The surface this nanobody covers is made largely of β-strands, with an exposed backbone edge, nonpolar side chains and adjoining loops. It belongs to a DUF3954 domain-containing protein from Bacillaceae.

Target sequence: MVKTNIENMTAEIDLMKNCLYVVKDGQITAVSAPVSGYGEYTAIWKDGKVLDILKNERVRLMGQEAI

Starting nanobody: DVQLVESGGGLVQAGGSLRVSCAASGRTSSIDSMGWFRQAPGKEREFVAAIIVSSGSTYYADSVKGRFTISRDSAKNTVYLQMNSLKPEDTAVYYCAAISVIEGDEDVPLTVTFYWGQGTQVTVSS

Here is the predicted structure of the unmutated complex.
């Protein structure tokens, strides 16, 4: 639950939640971690503002010598 | 998205009264709070009053306490600012503001957005 304050134009974020927060033009968006827990997120900027978040998820494969 | 449209601004003599309105449309169910800011020429935009949608609780800047009253008509998604005992220093463009909160889930991210109206001019003459 995000607490907001319209007088100060702020929002409080939960420090116990792991995510990427993006702030742009009076908006905060929480971008969740990759489901696998591993990955790379790239921020694409235009005119000093975040345009896109490109998500690359890594999946570690279980190594088995089979056949 | 949310759209905010102000109305009711105008010219009034000092000591008089004026009521401004802000109608919200669009995704209004996500609105957490609404309020009013004002900006005089050459000054920063300042907070005036706010109302929390869920509780009806109201908040006021010290400079307007006792003179201004914010209220909300939930059926019309409209907030009002009743301004009494107006002073020349109340002259400003009055902006409606809203905070939208989309709590989000795995498919929809948590998003908090501040929305502004285009403003309505209030001029208080001495």
């Amino acid at each position: 639950m995000v607490k907001t304050n319209i007088e100060n134009m702020t929002a409080e974020i939960d420090l116990m939640k792991n995510c990427l927060y993006v702030v742009k033009d009076g908006q905060i968006t929480a971008v969740s971690a990759p489901v696998s827990g591993y990955g790379e997120y790239t921020a694409i900027w235009k005119d000093g503002k975040v345009l896109d978040i490109l998500k690359n998820e890594r999946v570690r494969l279980m190594g088995q010598e089979a056949i | 998205d949310v759209q905010l449209v102000e109305s009711g601004g105008g010219l009034v003599q000092a000591g008089g009264s004026l009521r401004v309105s802000c109608a919200a449309s669009g995704r209004t169910s996500s609105i957490d709070s609404m309020g009013w800011f004002r900006q005089a020429p050459g000054k920063e935009r300042e907070f005036v009053a706010a109302i929390i949608v869920s509780s009806g609780s109201t908040y006021y800047a010290d400079s307007v306490k006792g003179r201004f009253t914010i209220s909300r008509d939930s059926a019309k998604n409209t907030v009002y600012l009743q301004m009494n005992s107006l002073k020349p220093e109340d002259t400003a463009v009055y902006y409606c503001a809203a905070i939208s909160v989309i709590e989000g889930d795995e498919d929809v991210p948590l998003t908090v957005t501040f929305y502004w109206g285009q403003g309505t001019q209030v001029t208080v003459s001495s």

Numbering runs sequentially along each chain, without an antibody scheme. All structures and outcomes here are computed, and none has been tested by experiment. Each variant changes the binder and is compared with the incumbent, the best design so far.

What happens if I99→K, L110→M and F114→M are made together in CDR3? I99 touches target T4 and I6. L110 lies against target V2 and A30, and F114 against target M9 and T10, while their backbones hydrogen-bond to target A30 and G26, respectively.

Prediction: Binding is expected to be much weaker. The variant cannot be placed reliably on the target. A charge near I6 or the loss of the ring at 114 could be costly, but the changes cannot be separated.

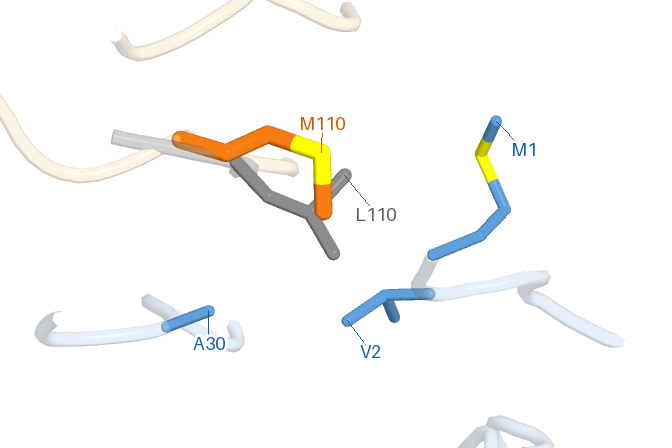
L110→M near target M1, V2 and A30, with the old side chain gray, the new one orange and target residues blue. Only one of the repeated predictions is pictured each time, with dashes for its possible hydrogen bonds; the text follows the consensus of the predictions, so the two can differ.

How about S33→M in CDR1, with V112→I and T113→H in CDR3? S33 grazes target T4 and I6. V112 contacts target V2 and pairs backbones with I28, and T113 hydrogen-bonds to target Q27.

Prediction: The combination is computed to be neutral, and the incumbent stays. M33 meets target I6, I112 adds T4, and H113 keeps the Q27 bond. Losses elsewhere, including binder D32's hydrogen bond to target T4, may offset the gains.

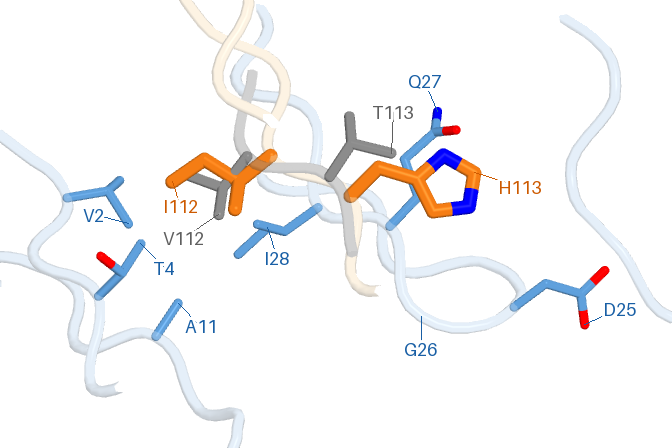
V112→I and T113→H near target V2, T4, Q27 and I28.

What does A97→P do at the base of CDR3, where alanine only brushes target I6?

Prediction: Proline is predicted to be tolerated, with no clear gain. It rests against target I6 and M9, but these added contacts are not enough to displace the incumbent.

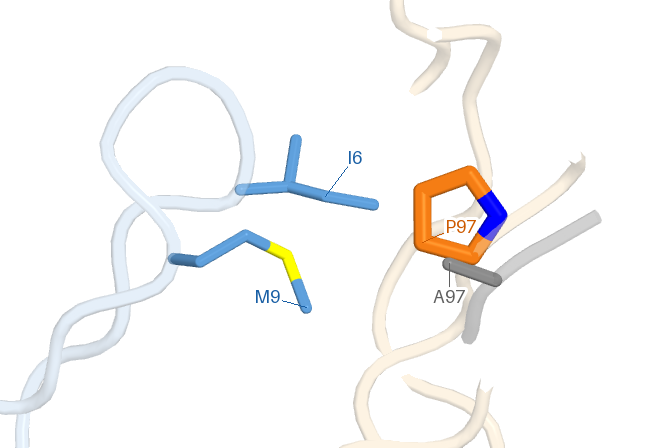
A97→P beside target I6 and M9.

Suppose we combine G35→Q in CDR1 with L110→F and T111→I in CDR3? G35 scarcely reaches target I6, L110 contacts target V2 and A30, and T111 leans on target Q27.

Prediction: This variant is expected to enhance affinity, and the incumbent now carries all three changes. F110 extends to target Y21 and I111 to T29, while Q35 makes only glancing contact. Broader nonpolar coverage of the strands is a plausible reason, though no single change can take the credit.

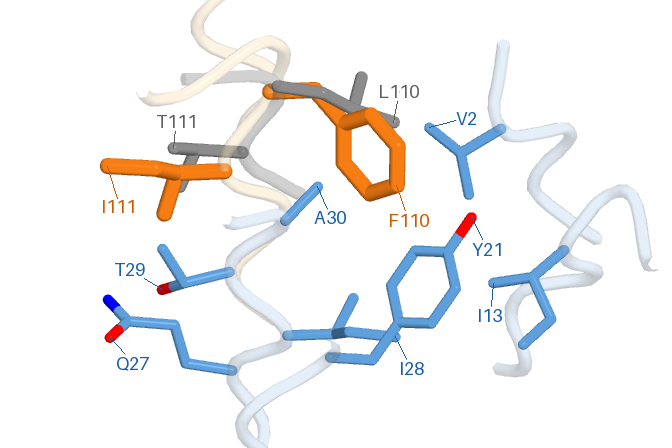
L110→F and T111→I near target V2, Y21, Q27, T29 and A30.

What follows from I99→V, P109→D and I111→L, all in CDR3? In the incumbent, I99 touches target T4, I6 and M9, P109 touches A30, and I111 touches Q27 and T29.

Prediction: The set is disfavored by the calculation. D109 gains backbone hydrogen bonds to target A30 and S32, and L111 keeps the same partners, but V99 loses target I6. That loss may outweigh the new bonds.

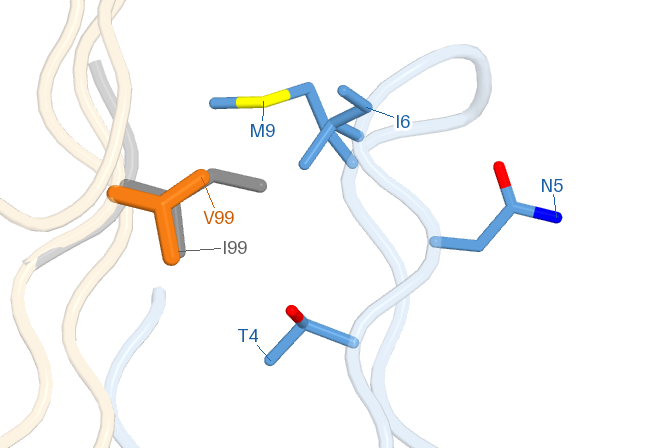
I99→V near target T4, N5, I6 and M9.

And I99→V alone, at the residue spanning target T4, I6 and M9?

Prediction: Predicted binding is weaker, so isoleucine stays. Valine, shorter by one carbon, again keeps target T4 and M9 but misses I6. Reach appears to matter here, and this change could account for the previous result.

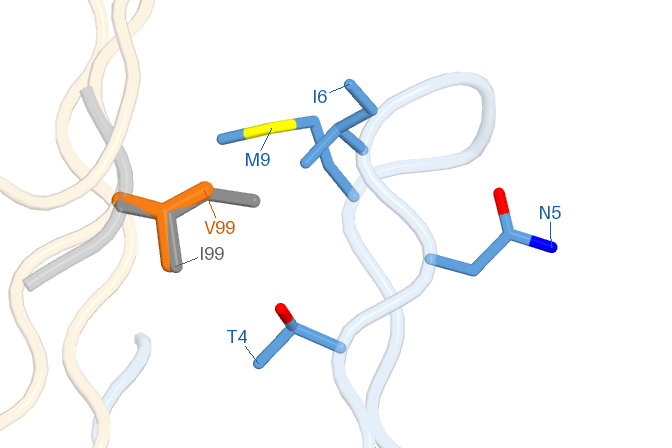
I99→V alone, with target T4, N5, I6 and M9.

What about Y115→F, at a CDR3 residue that just skims target M9?

Prediction: Computed affinity is essentially unchanged, and the incumbent keeps tyrosine. Phenylalanine is equally peripheral, which suggests that the hydroxyl contributes little to the interface.

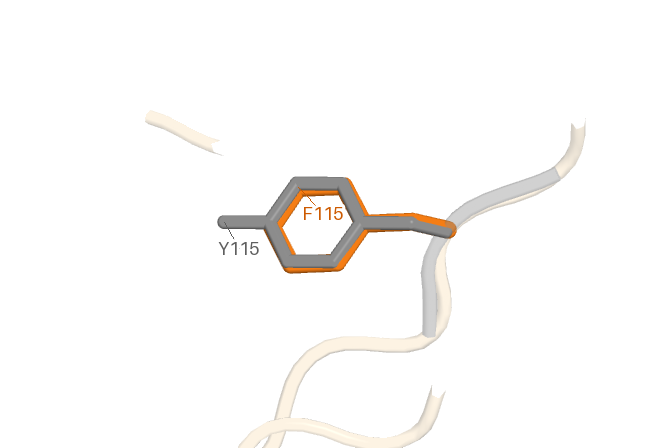
Y115→F, with no target residue close enough to be drawn.

How does F110→R fare, given that this CDR3 ring lies against target V2, Y21 and A30?

Prediction: Arginine is expected to reduce affinity. It keeps the backbone pairing with target A30 and hydrogen-bonds to the backbone of V2, but the ring's packing disappears. Binder E106 and D107 also lose backbone bonds to target S32. A polar contact seems a poor trade for covering this nonpolar patch.

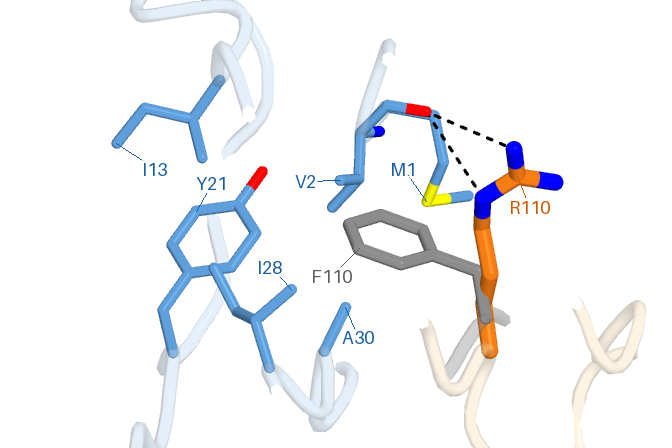
F110→R near target V2, I13, Y21 and A30.

What does F114→W bring to the CDR3 position that covers target M9 and T10 and bonds to the G26 backbone?

Prediction: Tryptophan is predicted to be severely damaging. It adds contacts with target A11 and I28 and a hydrogen bond to the M9 backbone, yet binder A97 loses target M9 and binder V112 loses T4. The larger ring may unsettle its neighbors.

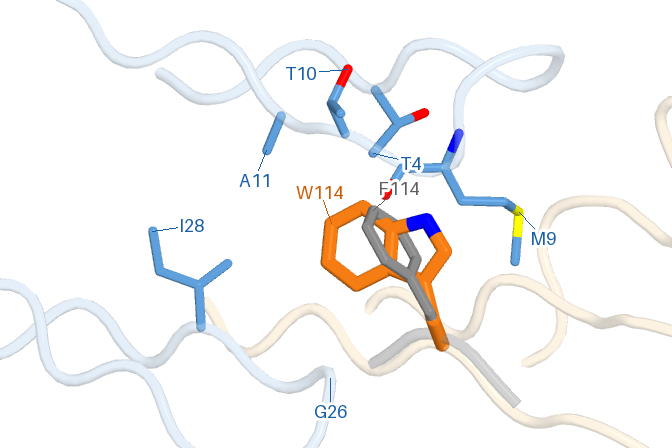
F114→W among target M9, T10, A11, G26 and I28.

Where do Y59→I in CDR2 and I99→S and I111→Y in CDR3 take us? Y59 touches target I6, I99 contacts target T4, I6 and M9, and I111 lies across Q27 and T29.

Prediction: Together they are computed to be strongly unfavorable. I59 and S99 only graze the target, and Y111 keeps T29 but loses Q27. Thinner packing around target I6 would fit the valine result at 99, though any of the changes may contribute.

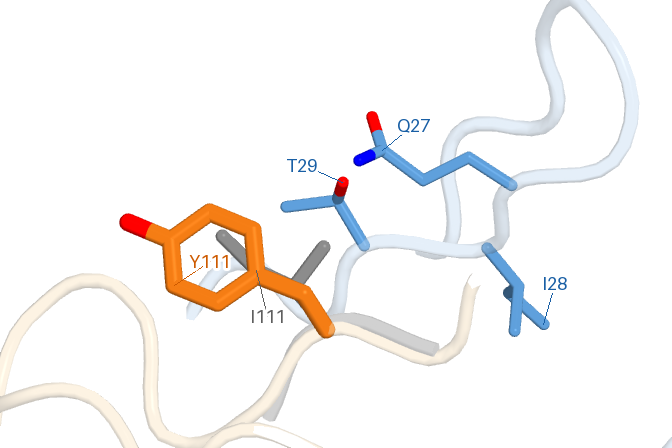
I111→Y near target Q27, I28 and T29.

What if F114→Y adds a hydroxyl to the CDR3 ring lying on target M9 and T10?

Prediction: Predicted binding is far weaker. Tyrosine keeps the existing contacts and adds hydrogen bonds to the backbone of target T10 and A11, so the contacts do not explain the result. One possibility is that this site poorly accommodates anything larger or more polar than phenylalanine.

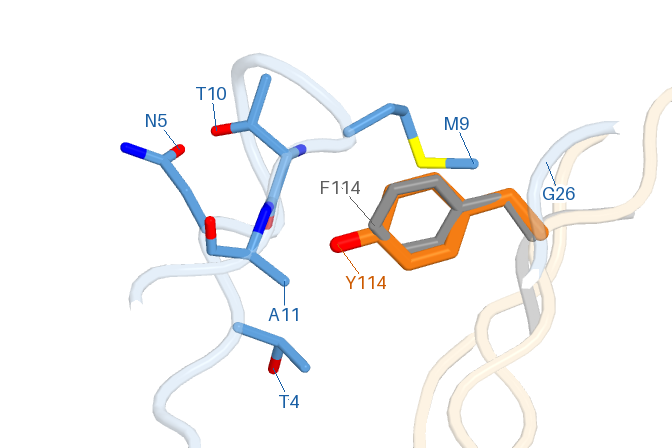
F114→Y near target M9, T10, A11 and G26.

What does P109→D do by itself, where the CDR3 proline rests on target A30?

Prediction: Aspartate is predicted to be advantageous and joins the incumbent. It forms backbone hydrogen bonds with target A30 and S32 and a salt bridge with K17. Binder D107 also gains a backbone bond to target K55, and binder V108 meets T29. Proline lacks a backbone NH, so replacing it probably extends the strand pairing, with the charge perhaps helping. The earlier combination apparently masked this benefit.

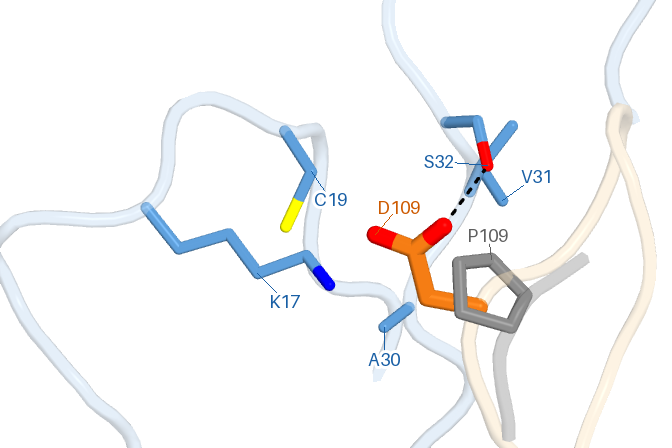
P109→D near target K17, A30, V31 and S32.

What comes of S33→V, at a CDR1 serine in light contact with target I6?

Prediction: The calculation strongly disfavors valine. No dependable bound arrangement emerges, so there are no contacts to interpret. Since methionine was tolerated here in a combination, branching near the backbone is a likelier problem than size alone.

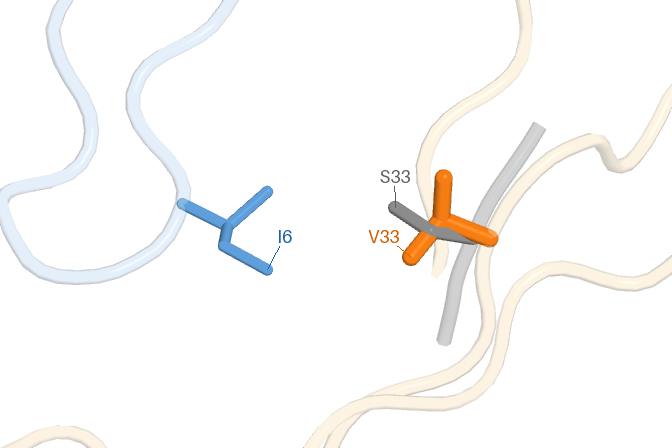
S33→V beside target I6.

How do A50→W in CDR2 and D107→Y and T113→S in CDR3 work out? A50 touches target I6. D107 makes backbone bonds to target S32 and K55 and a salt bridge with K55, while T113 hydrogen-bonds to target Q27.

Prediction: The variant is computed to be unfavorable. W50 finds no consistent partner, Y107 keeps the backbone bonds without the salt bridge, and S113 retains Q27. Binder F37 and F47 also lose target M9 and E7, respectively. Either bulk at 50 or the missing charge at 107 could be responsible.

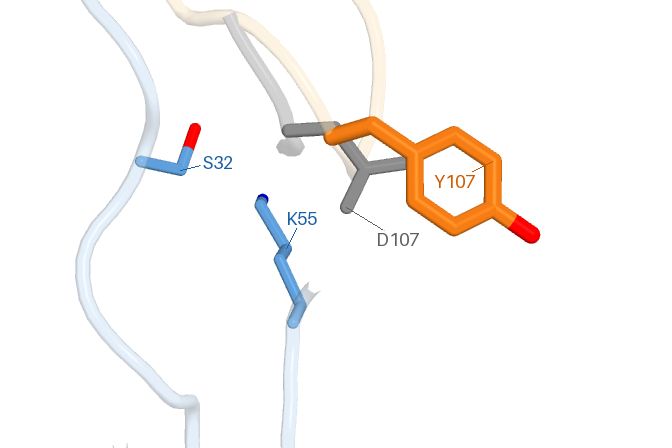
D107→Y near target S32 and K55.

What happens with Q35→G, which restores the starting CDR1 residue? In the incumbent, Q35 hydrogen-bonds to the backbone of target I6.

Prediction: Predicted binding is stronger, and glycine is carried forward. That hydrogen bond goes, as do the contacts of binder I52 and Y59 with target I6. In exchange, binder D32 regains its bond to target T4 and binder S33 settles against I6. The extra room may let CDR1 sit better, and the earlier gain probably came from the changes at 110 and 111.

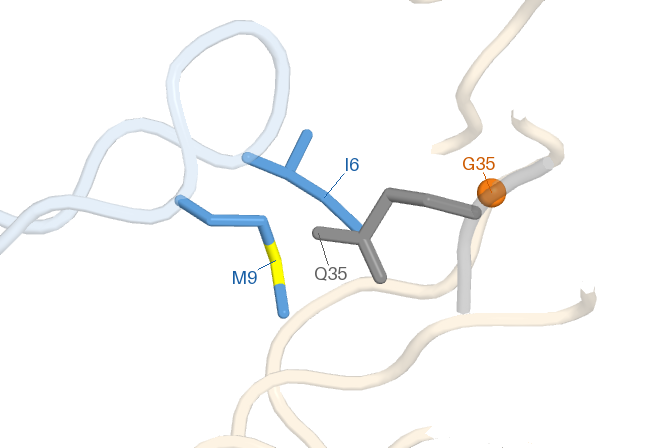
Q35→G near target I6 and M9.

What is the effect of V112→M, where the CDR3 valine sits against target V2, T4 and I28?

Prediction: Methionine is expected to reduce affinity sharply. It keeps the backbone pairing with target I28 and reaches A11, but binder S33 and A50 lose target I6, and binder A97 loses M9. Isoleucine was tolerated in a combination, so a compact, β-branched side chain probably suits this strand position.

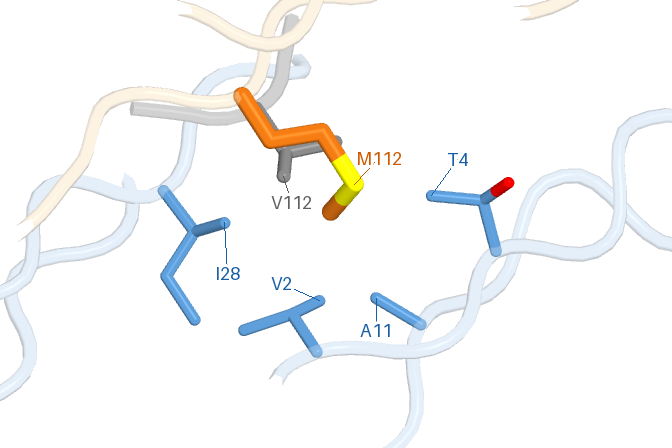
V112→M among target V2, T4, A11 and I28.

What about D32→P and S33→M in CDR1, with I99→P in CDR3? D32 hydrogen-bonds to target T4, S33 touches target I6, and I99 spans T4, I6 and M9.

Prediction: These changes are predicted to be very damaging. M33 contacts target T4 and I6, but P32 forfeits the hydrogen bond and P99 loses target M9. The prolines may also distort the loops, although their individual effects are unresolved.

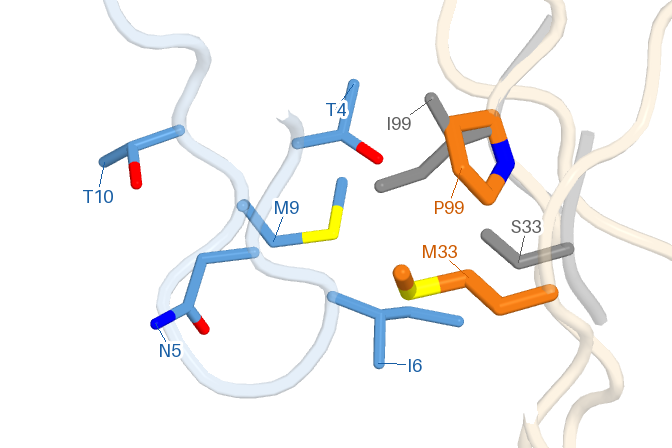
I99→P and S33→M near target T4, I6, M9 and T10.

The best design overall is the incumbent obtained with Q35→G. It differs from the start by P109→D, L110→F and T111→I, and its predicted binding is far stronger, with a confidently modelled interface.

Final nanobody: DVQLVESGGGLVQAGGSLRVSCAASGRTSSIDSMGWFRQAPGKEREFVAAIIVSSGSTYYADSVKGRFTISRDSAKNTVYLQMNSLKPEDTAVYYCAAISVIEGDEDVDFIVTFYWGQGTQVTVSS

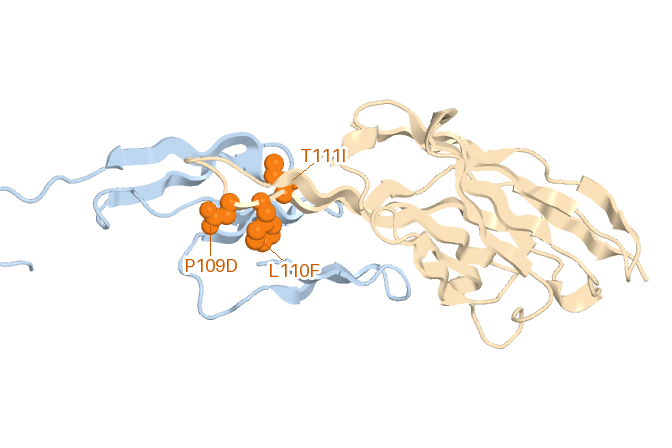
The final complex, with the target pale blue, the binder pale orange and side chains that differ from the start as orange spheres.

So what does this target want? The predictions favor a CDR3 that runs along its exposed strand edge, with binder residues 107, 109, 110, 112 and 114 pairing backbones with target S32, A30, I28 and G26. Aspartate is preferred to proline at 109, although its salt bridge to target K17 does not persist in the final model. Binder D107 supplies one to target K55.

Nonpolar side chains of the right size carry much of the rest: F110 over target V2 and Y21, I111 across Q27 and T29, V112 against V2, T4 and I28, F114 on M9 and T10, and I99 reaching T4, I6 and M9. Binder F37 and W116 also cover target M9, while binder D32 and T113 hydrogen-bond to target T4 and Q27.

The calculations favor keeping glycine at 35 and serine at 33. They argue against valine at 33, a shorter side chain at 99, arginine at 110, methionine at 112 and a larger ring at 114, even when the substitution adds contacts or hydrogen bonds.